Mutating a nanobody against Darcynin 1

The starting design is a 126-residue nanobody that sits against its target, Darcynin 1, mainly through its CDR3 loop. All structures here are modelled, and each effect on binding is a computed judgement of the predicted interface, not a measurement.

Target: MNLMHKFTIFMLLTATPAWLRLSRPERNRIAGETLTGALAGLDVTHQHFDAEAFCGVCSDVAVFETDDLGAYYCVIERLRDTAIFREPYFEVVQIIPAIGDGFRQFEDREAPYAA

Starting nanobody: QVQLQESGGGLVQAGGSLRLSCAASERTLSKYAIGWFRQGPGKEREFAAAISWNGGTTYYADSVKGRFTISRDNDKNTVYLQMNSLKPDDTAVYYCAASKILNIWLSPEEEAYAYWGQGTQVTVSS

Backbone model:
């Protein structure tokens, strides 16, 4: 019996001066192409959040969701070989992995033992 | 692993309107950004419009801006494409597609879309 885990990985990022020198169309093209290639064939979704106005720690947050950490690992390996991290355009400040609904899933697993 | 189904295609006169719908199996549409693509006779499939998973961002091809509106109703598990001021050049099979890139960088590239519907025919007569 395998528990279904939905992992949410918060990657806190800081944009570099190289990224900031790019035009908006160039940023959109690079990000879109890079993410498309990184996610191809893998069951991992991606979201992006602007953090600079609210956070002194990072400028951006990338969020990956998956039920397969192996797939997430492949996404990251692909991303490390792209301009995003090789130039770099972004630097990783922190990665915070979490389990979505973990406490609820734990409670459901424990239900047979409840009086 | 989402199955998509388009509906609402048909024959319409130039200047007319149609509303296409994209629905997904088992209320899974809200997990994805959705794009509409179209393929006219003898042409390559091209991007028309996209909408983020929560409806907060939309993106349109220049050829349809001001005439087409993409929207979503996640309570009904449906994305819509309202097509107004239709022209004969809008004649195509229209496909909806789901992307794993959920927001800000909505892509016009087919490669960004993992799951595709079967298509619905729109024919605009003069």
């Amino acid at each position: 019996m395998n528990l279904m885990h939905k992992f949410t990985i918060f990657m806190l990022l800081t944009a570099t001066p190289a990224w900031l020198r790019l035009s908006r169309p160039e940023r959109n093209r690079i990000a879109g192409e890079t993410l498309t290639g990184a996610l191809a064939g893998l069951d991992v979704t991606h979201q992006h959040f602007d953090a600079e106005a609210f956070c002194g720690v990072c400028s951006d947050v990338a969020v990956f969701e998956t039920d397969d950490l192996g797939a997430y690992y492949c996404v990251i390996e692909r991303l490390r070989d792209t301009a995003i991290f090789r130039e770099p355009y972004f630097e990783v400040v922190q990665i915070i992995p979490a389990i979505g609904d973990g406490f609820r899933q734990f409670e459901d697993r424990e239900a047979p033992y409840a009086a | 692993q989402v199955q998509l189904q388009e509906s609402g295609g048909g024959l319409v006169q130039a200047g007319g309107s149609l509303r296409l719908s994209c629905a997904a199996s088992e209320r899974t549409l809200s997990k994805y950004a959705i794009g509409w693509f179209r393929q006219g006779p003898g042409k390559e499939r091209e991007f028309a419009a996209a909408i983020s998973w929560n409806g907060g961002t939309t993106y349109y091809a220049d050829s349809v801006k001001g005439r087409f509106t993409i929207s979503r109703d996640n309570d009904k598990n449906t994305v819509y494409l309202q097509m107004n001021s239709l022209k004969p050049d809008d004649t195509a099979v229209y496909y909806c597609a789901a992307s794993k890139i959920l927001n800000i960088w909505l892509s016009p590239e087919e490669e960004a879309y993992a799951y595709w519907g079967q298509g619905t025919q729109v024919t605009v007569s003069s």

Residues are numbered sequentially along each chain, without an antibody numbering scheme. CDR3 runs beside a target strand, with binder K100 and L102 forming backbone hydrogen bonds to target H46. Binder N103 hydrogen-bonds to the backbone of target H48, and binder I104 rests against that histidine. Binder I101, W105 and A112 meet a neighbouring target helix, which includes N28, A31, L35 and T36. Each step mutates the running best, initially this design, and is compared with it.

1. Q: Compared with the running best, does I104->G in CDR3 improve predicted binding? A: No, predicted binding declines sharply. Binder I104 lies against target H48, but with glycine the model cannot place the nanobody reliably. Glycine removes the side chain and loosens the backbone, and either could unsettle this stretch of the loop. The starting design stays.

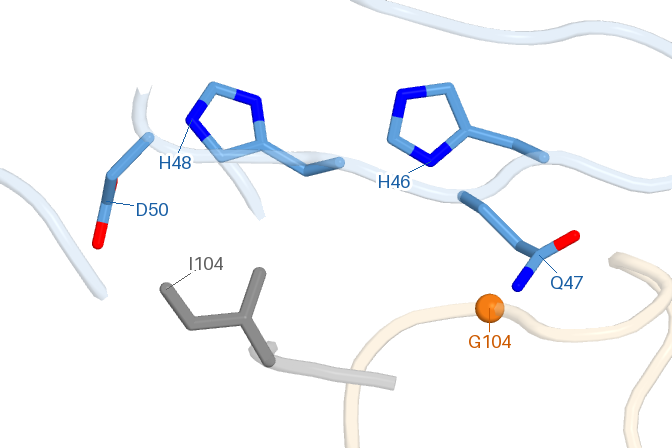
I104->G laid onto the earlier pose near target H46, Q47, H48 and D50, with the old side chain gray, the new residue orange and target residues blue. Only one of the repeated predictions is pictured each time, with dashes for its possible hydrogen bonds; a bond that most other predictions lack is treated as absent in the text.

2. Q: How does W53->D in CDR2 alter the way the binder recognises the target? A: Predicted recognition improves. Binder W53 only grazes Q47 on the target strand, whereas D53 forms a hydrogen bond with it. A glutamine amide can donate a hydrogen bond to a carboxylate, so the small polar residue probably suits this spot better than a bulky ring. D53 joins the running best.

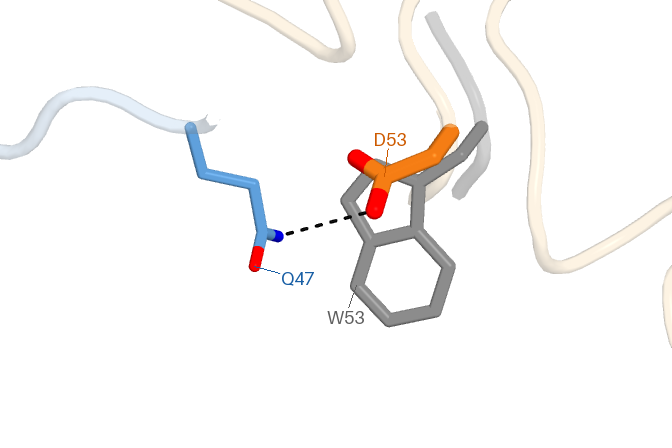
W53->D beside target Q47.

3. Q: Does L102->F in CDR3 reduce the binder's affinity for the target? A: Yes, predicted affinity seems to fall steeply. Binder L102 lies along target T45, H46 and Q47 while its backbone pairs with H46. With phenylalanine, no dependable binding arrangement emerges. The larger, rigid ring may not fit where the two backbones must approach closely. Leucine stays.

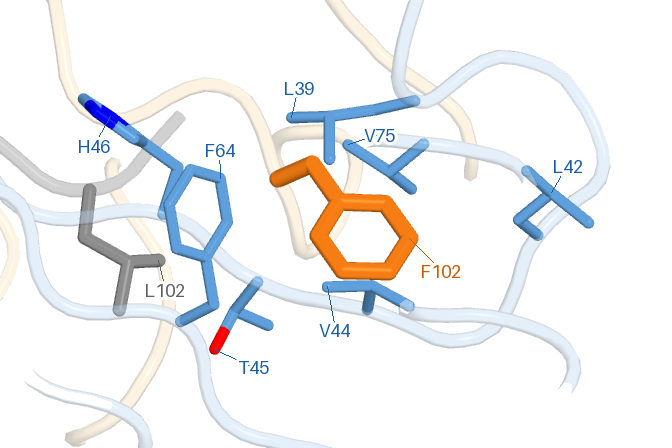
L102->F laid onto the earlier pose among target L39, L42, V44, T45, H46, F64 and V75.

4. Q: Is the K100->Y variant, altered in CDR3, expected to keep, gain or lose binding? A: It is likely to lose a great deal. Binder K100 hydrogen-bonds to the backbone of target L39 and L42, leans on T45 and pairs its own backbone with H46. The tyrosine variant's position on the target is uncertain. Lysine's flexible chain can bring an amino group to backbone carbonyls where the helix gives way to a loop, a job that a stiff aromatic ring probably cannot copy. Lysine stays.

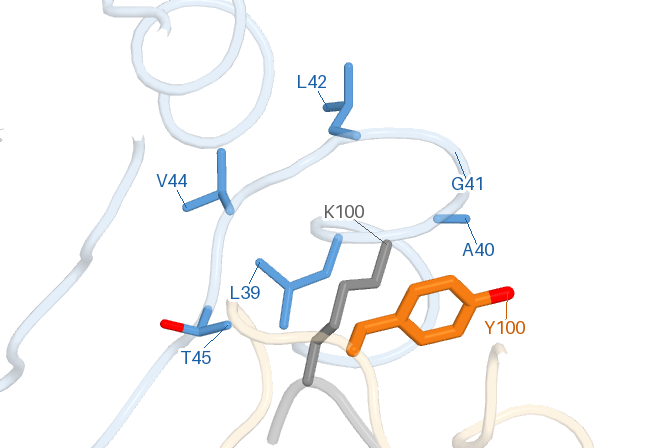
K100->Y laid onto the earlier pose near target L39, A40, G41, L42, V44 and T45.

5. Q: If the binder carried D53->Y in CDR2, would its binding get stronger? A: No, it is predicted to weaken instead. Binder Y53 rests against target Q47 but lacks the hydrogen bond made by D53. Both tryptophan and tyrosine fare worse than aspartate here, which suggests that a polar bond to this glutamine is worth more than aromatic contact. Aspartate stays.

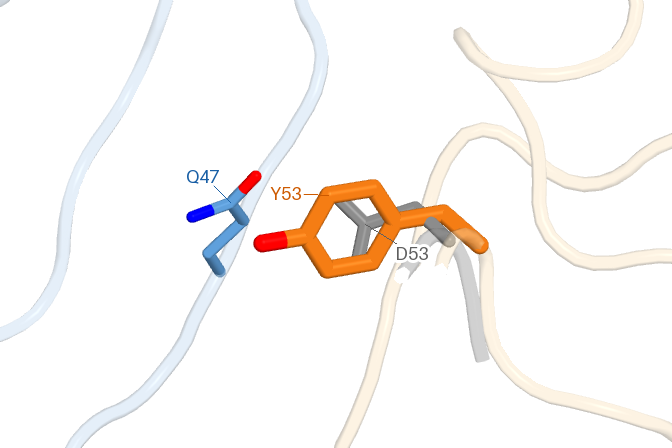
D53->Y beside target Q47.

6. Q: What does N103->Q in CDR3 do to affinity for the target? A: It lowers predicted affinity greatly. Binder N103 sits against target Q47 and H48 and hydrogen-bonds to the H48 backbone. With glutamine, the model no longer settles on a trustworthy complex. The amide is the same but sits one carbon farther out, so the bond may depend on exact reach. Asparagine stays.

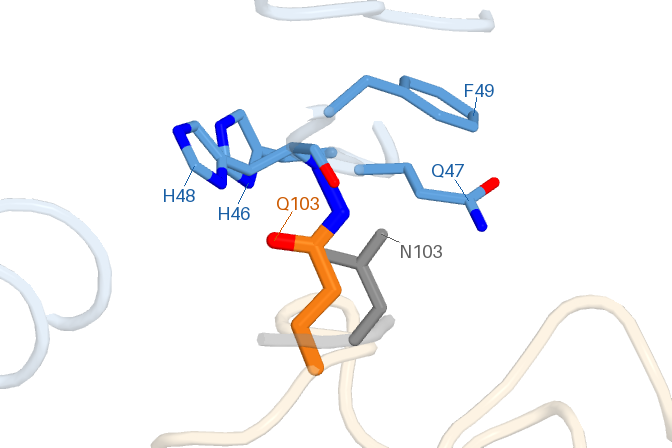
N103->Q near target H46, Q47, H48 and F49.

7. Q: Does E111->W in CDR3 improve binding over the running best? A: No, computed binding declines. Binder E111 merely brushes target T36. W111 lies against G32 and E33 on the target helix, and binder K100 gains contact with target L39. These added contacts do not explain the decline, but they show that touching more of the target need not help. Glutamate stays.

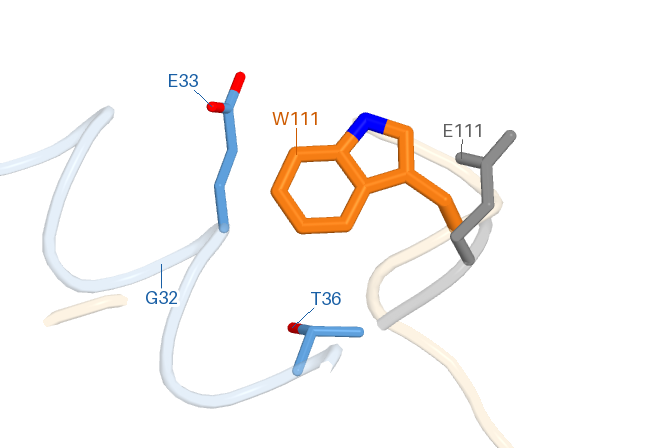
E111->W near target G32, E33 and T36.

8. Q: How does I104->K in CDR3 change recognition of the target? A: Modelled recognition improves. Like isoleucine, binder K104 rests against target H48, and it adds a salt bridge to D50 farther along the strand. Lysine's hydrocarbon stem seems to preserve the contact that glycine cannot offer, while its charged tip reaches a new partner. K104 joins D53 in the running best.

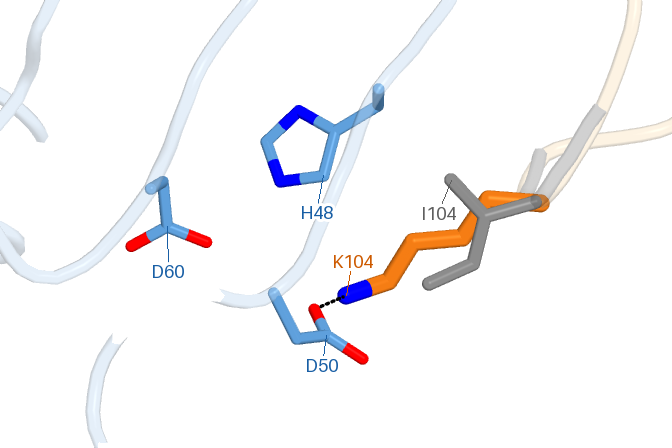
I104->K near target H48, D50 and D60.

9. Q: Does N103->R in CDR3 reduce affinity? A: Yes, computed affinity seems to drop heavily. Binder N103 touches target Q47 and bonds to the H48 backbone, while the arginine variant finds no convincing placement. Arginine is a capable hydrogen-bond donor, but like glutamine it is probably too long for a partner so close by. Asparagine stays.

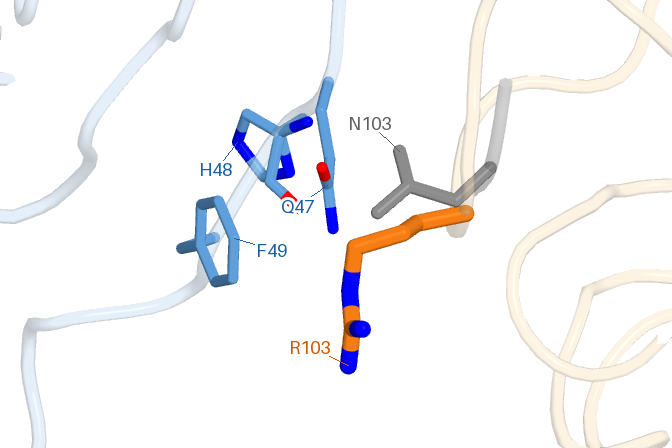
N103->R near target Q47, H48 and F49.

10. Q: Should the L102->I variant, altered in CDR3, keep, gain or lose binding? A: It is likely to keep about the same binding. Binder I102 preserves leucine's contacts with target T45, H46 and Q47, including the backbone pairing. Elsewhere, binder E109 replaces A112 against target T36, and binder K100 loses touch with target V44. The position appears to accept either aliphatic residue of this size, though not phenylalanine's ring. With no clear gain, leucine stays.

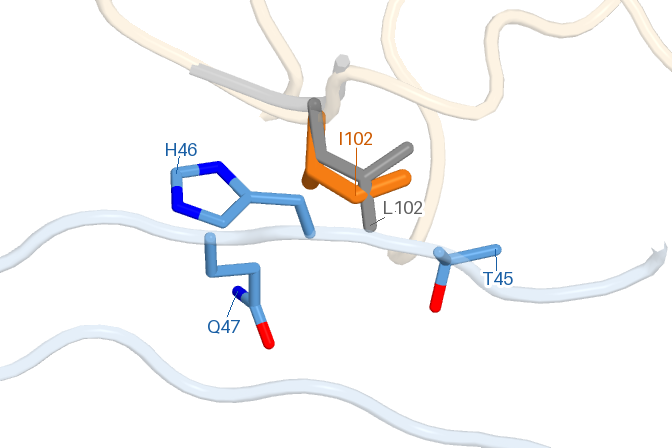
L102->I against target T45, H46 and Q47.

11. Q: If the binder carried W105->H and Y115->H, both in CDR3, would binding get stronger? A: No, it is expected to weaken. Binder W105 spans target W19, N28, A31, L35 and H48, whereas H105 retains only N28 and A31. Binder residue 115 has no consistent target contact before or after. Binder K100 also loses target V44 and T45, and A112 loses T36, while binder E109 and E111 pick up target T36 and A40, respectively. A smaller, more polar ring may fill the largely hydrophobic site at 105 poorly, but the mutations are not tested separately. Neither is kept.

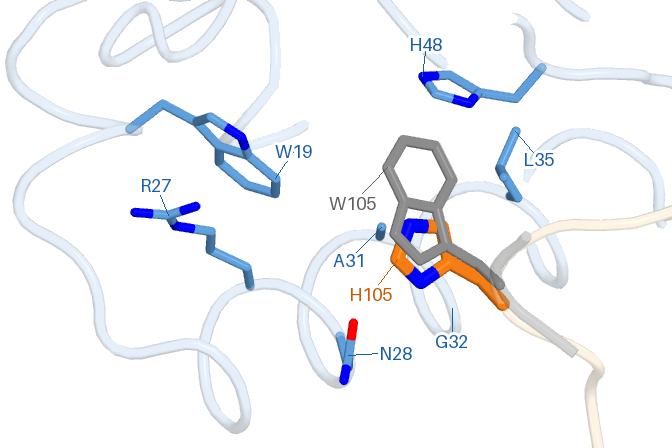
W105->H among target W19, R27, N28, A31, G32, L35 and H48.

12. Q: What do K31->F in CDR1 and N103->L in CDR3 together do to affinity? A: They lower predicted affinity drastically. In the running best, binder K31 makes no lasting target contact, while N103 bonds to the backbone of target H48. The double mutant cannot be positioned with any certainty. Leucine is close to asparagine in size but its side chain cannot hydrogen-bond, which is a plausible cause, although F31 may contribute. Both are dropped.

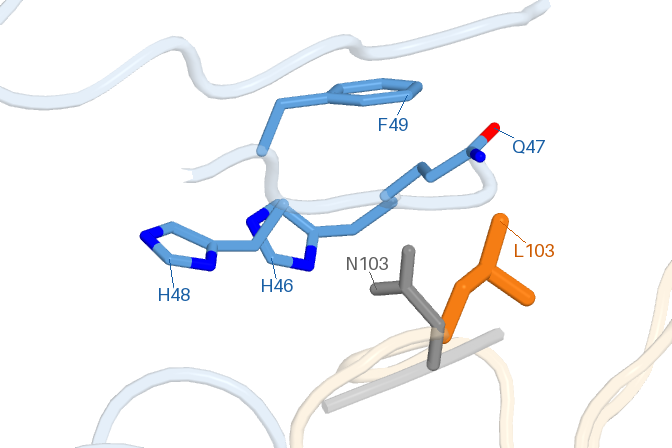
N103->L near target H46, Q47, H48 and F49.

13. Q: Set against the running best, does N103->K in CDR3 improve binding? A: No, modelled binding declines severely. With lysine replacing the asparagine that meets target Q47 and the H48 backbone, the predicted complex becomes unreliable. The residue that helps at binder position 104 thus does harm next door. Taken together, the variants suggest that 103 needs both short reach and hydrogen-bonding ability. Asparagine stays.

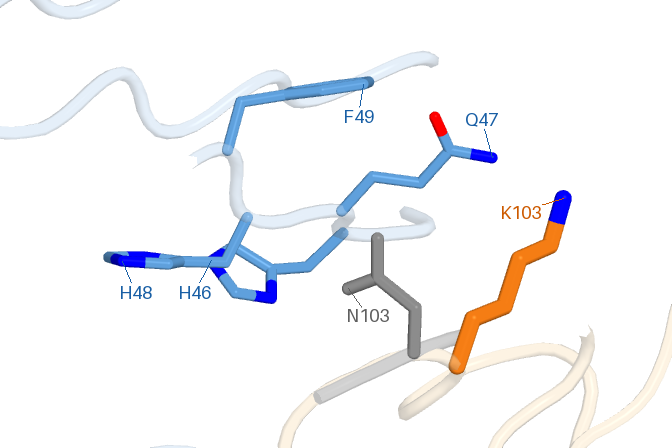
N103->K near target H46, Q47, H48 and F49.

14. Q: How do W105->F and S107->L, both in CDR3, alter recognition of the target? A: Predicted recognition improves. Binder F105 keeps tryptophan's contacts with target W19, N28, A31, L35 and H48. Binder S107 has no regular partner, but L107 settles against target G32 and E33, while binder A112 loses target T36. Phenylalanine seems hydrophobic enough for a site that histidine only partly covers, and leucine may exploit the helix surface left open by the target's glycine. However, W111 reaches that same patch without benefit, and neither mutation here can be credited alone. Both enter the running best.

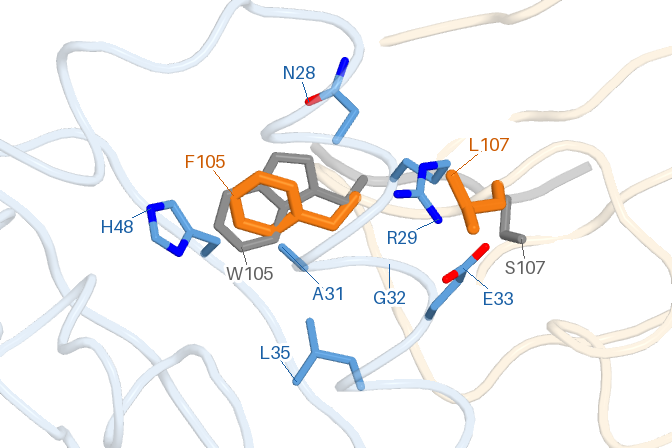
W105->F and S107->L near target N28, R29, A31, G32, E33, L35 and H48.

15. Q: Do Y32->P in CDR1 and I101->V in CDR3 reduce affinity? A: Yes, predicted affinity seems to decrease markedly. Binder Y32 lightly touches target D43 and T45, and binder I101 lies against L35 and T36 on the target helix. The mutant has no well-supported placement. Proline could distort CDR1 and valine could leave a gap against the helix, but their effects cannot be separated. Neither is kept.

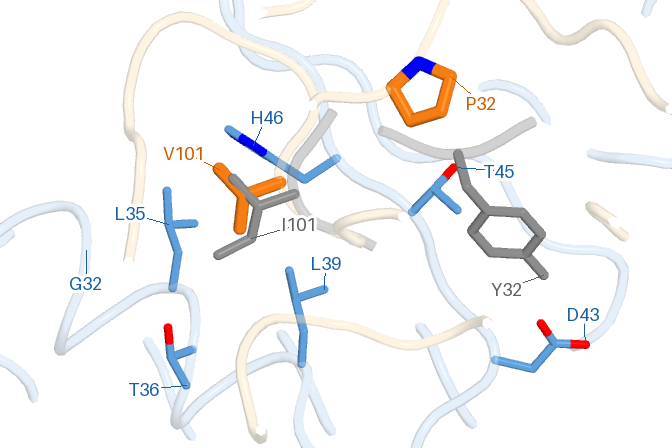
Y32->P and I101->V near target G32, L35, T36, L39, D43, T45 and H46.

16. Q: With N103->R and Y115->R, both in CDR3, is the binder expected to keep, gain or lose binding? A: It is likely to lose much of it. Binder N103 bonds to the backbone of target H48, and Y115 only skims target D43. With both arginines, the model is unsure where the nanobody sits. N103->R alone has the same effect in step 9, so it probably suffices here, leaving the role of R115 unknown. Both are dropped.

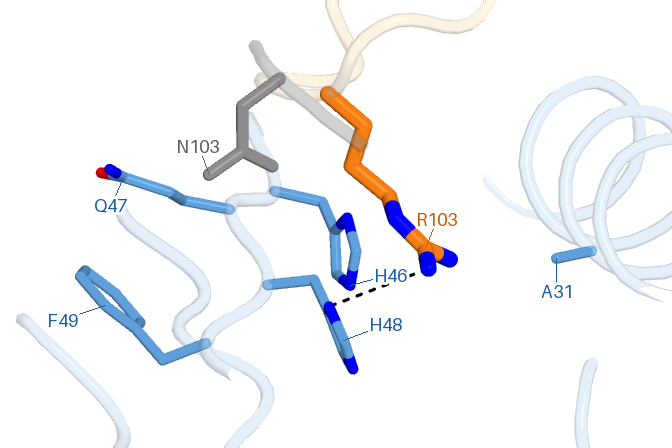
N103->R near target A31, H46, Q47, H48 and F49.

The best design overall comes from step 14 and carries W53->D, I104->K, W105->F and S107->L. Its interface is modelled with confidence, and its predicted binding is far better than the starting design's.

Final nanobody: QVQLQESGGGLVQAGGSLRLSCAASERTLSKYAIGWFRQGPGKEREFAAAISDNGGTTYYADSVKGRFTISRDNDKNTVYLQMNSLKPDDTAVYYCAASKILNKFLLPEEEAYAYWGQGTQVTVSS

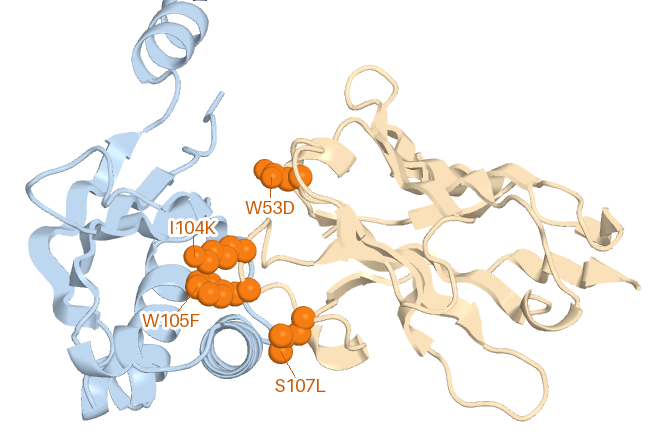
The whole final complex, with the target pale blue, the binder pale orange and the side chains that differ from the start as orange spheres.

For this target, the predictions favor a CDR3 that pairs with the strand at target H46 and covers the adjacent helix. Along the strand, they favor lysine at binder 100 to reach the backbone of target L39 and L42, leucine or isoleucine at 102, and asparagine at 103 for the target H48 backbone. Specific polar partners add to this core: aspartate at binder 53 for target Q47, and lysine at binder 104 for target H48 and D50.

On the helix side, the favored design has isoleucine at binder 101 against target L35 and T36, a hydrophobic aromatic ring at 105 near target W19, A31 and L35, and leucine at 107 over target G32, though mutations at these positions are only tested in pairs. The predictions argue against aromatic rings in place of binder D53, K100, L102 or E111, against glycine at 104, and against every replacement tried at 103. Like charges remain close between binder K104 and target R24, and between binder E109 and target E33, and whether relieving them would help is unknown.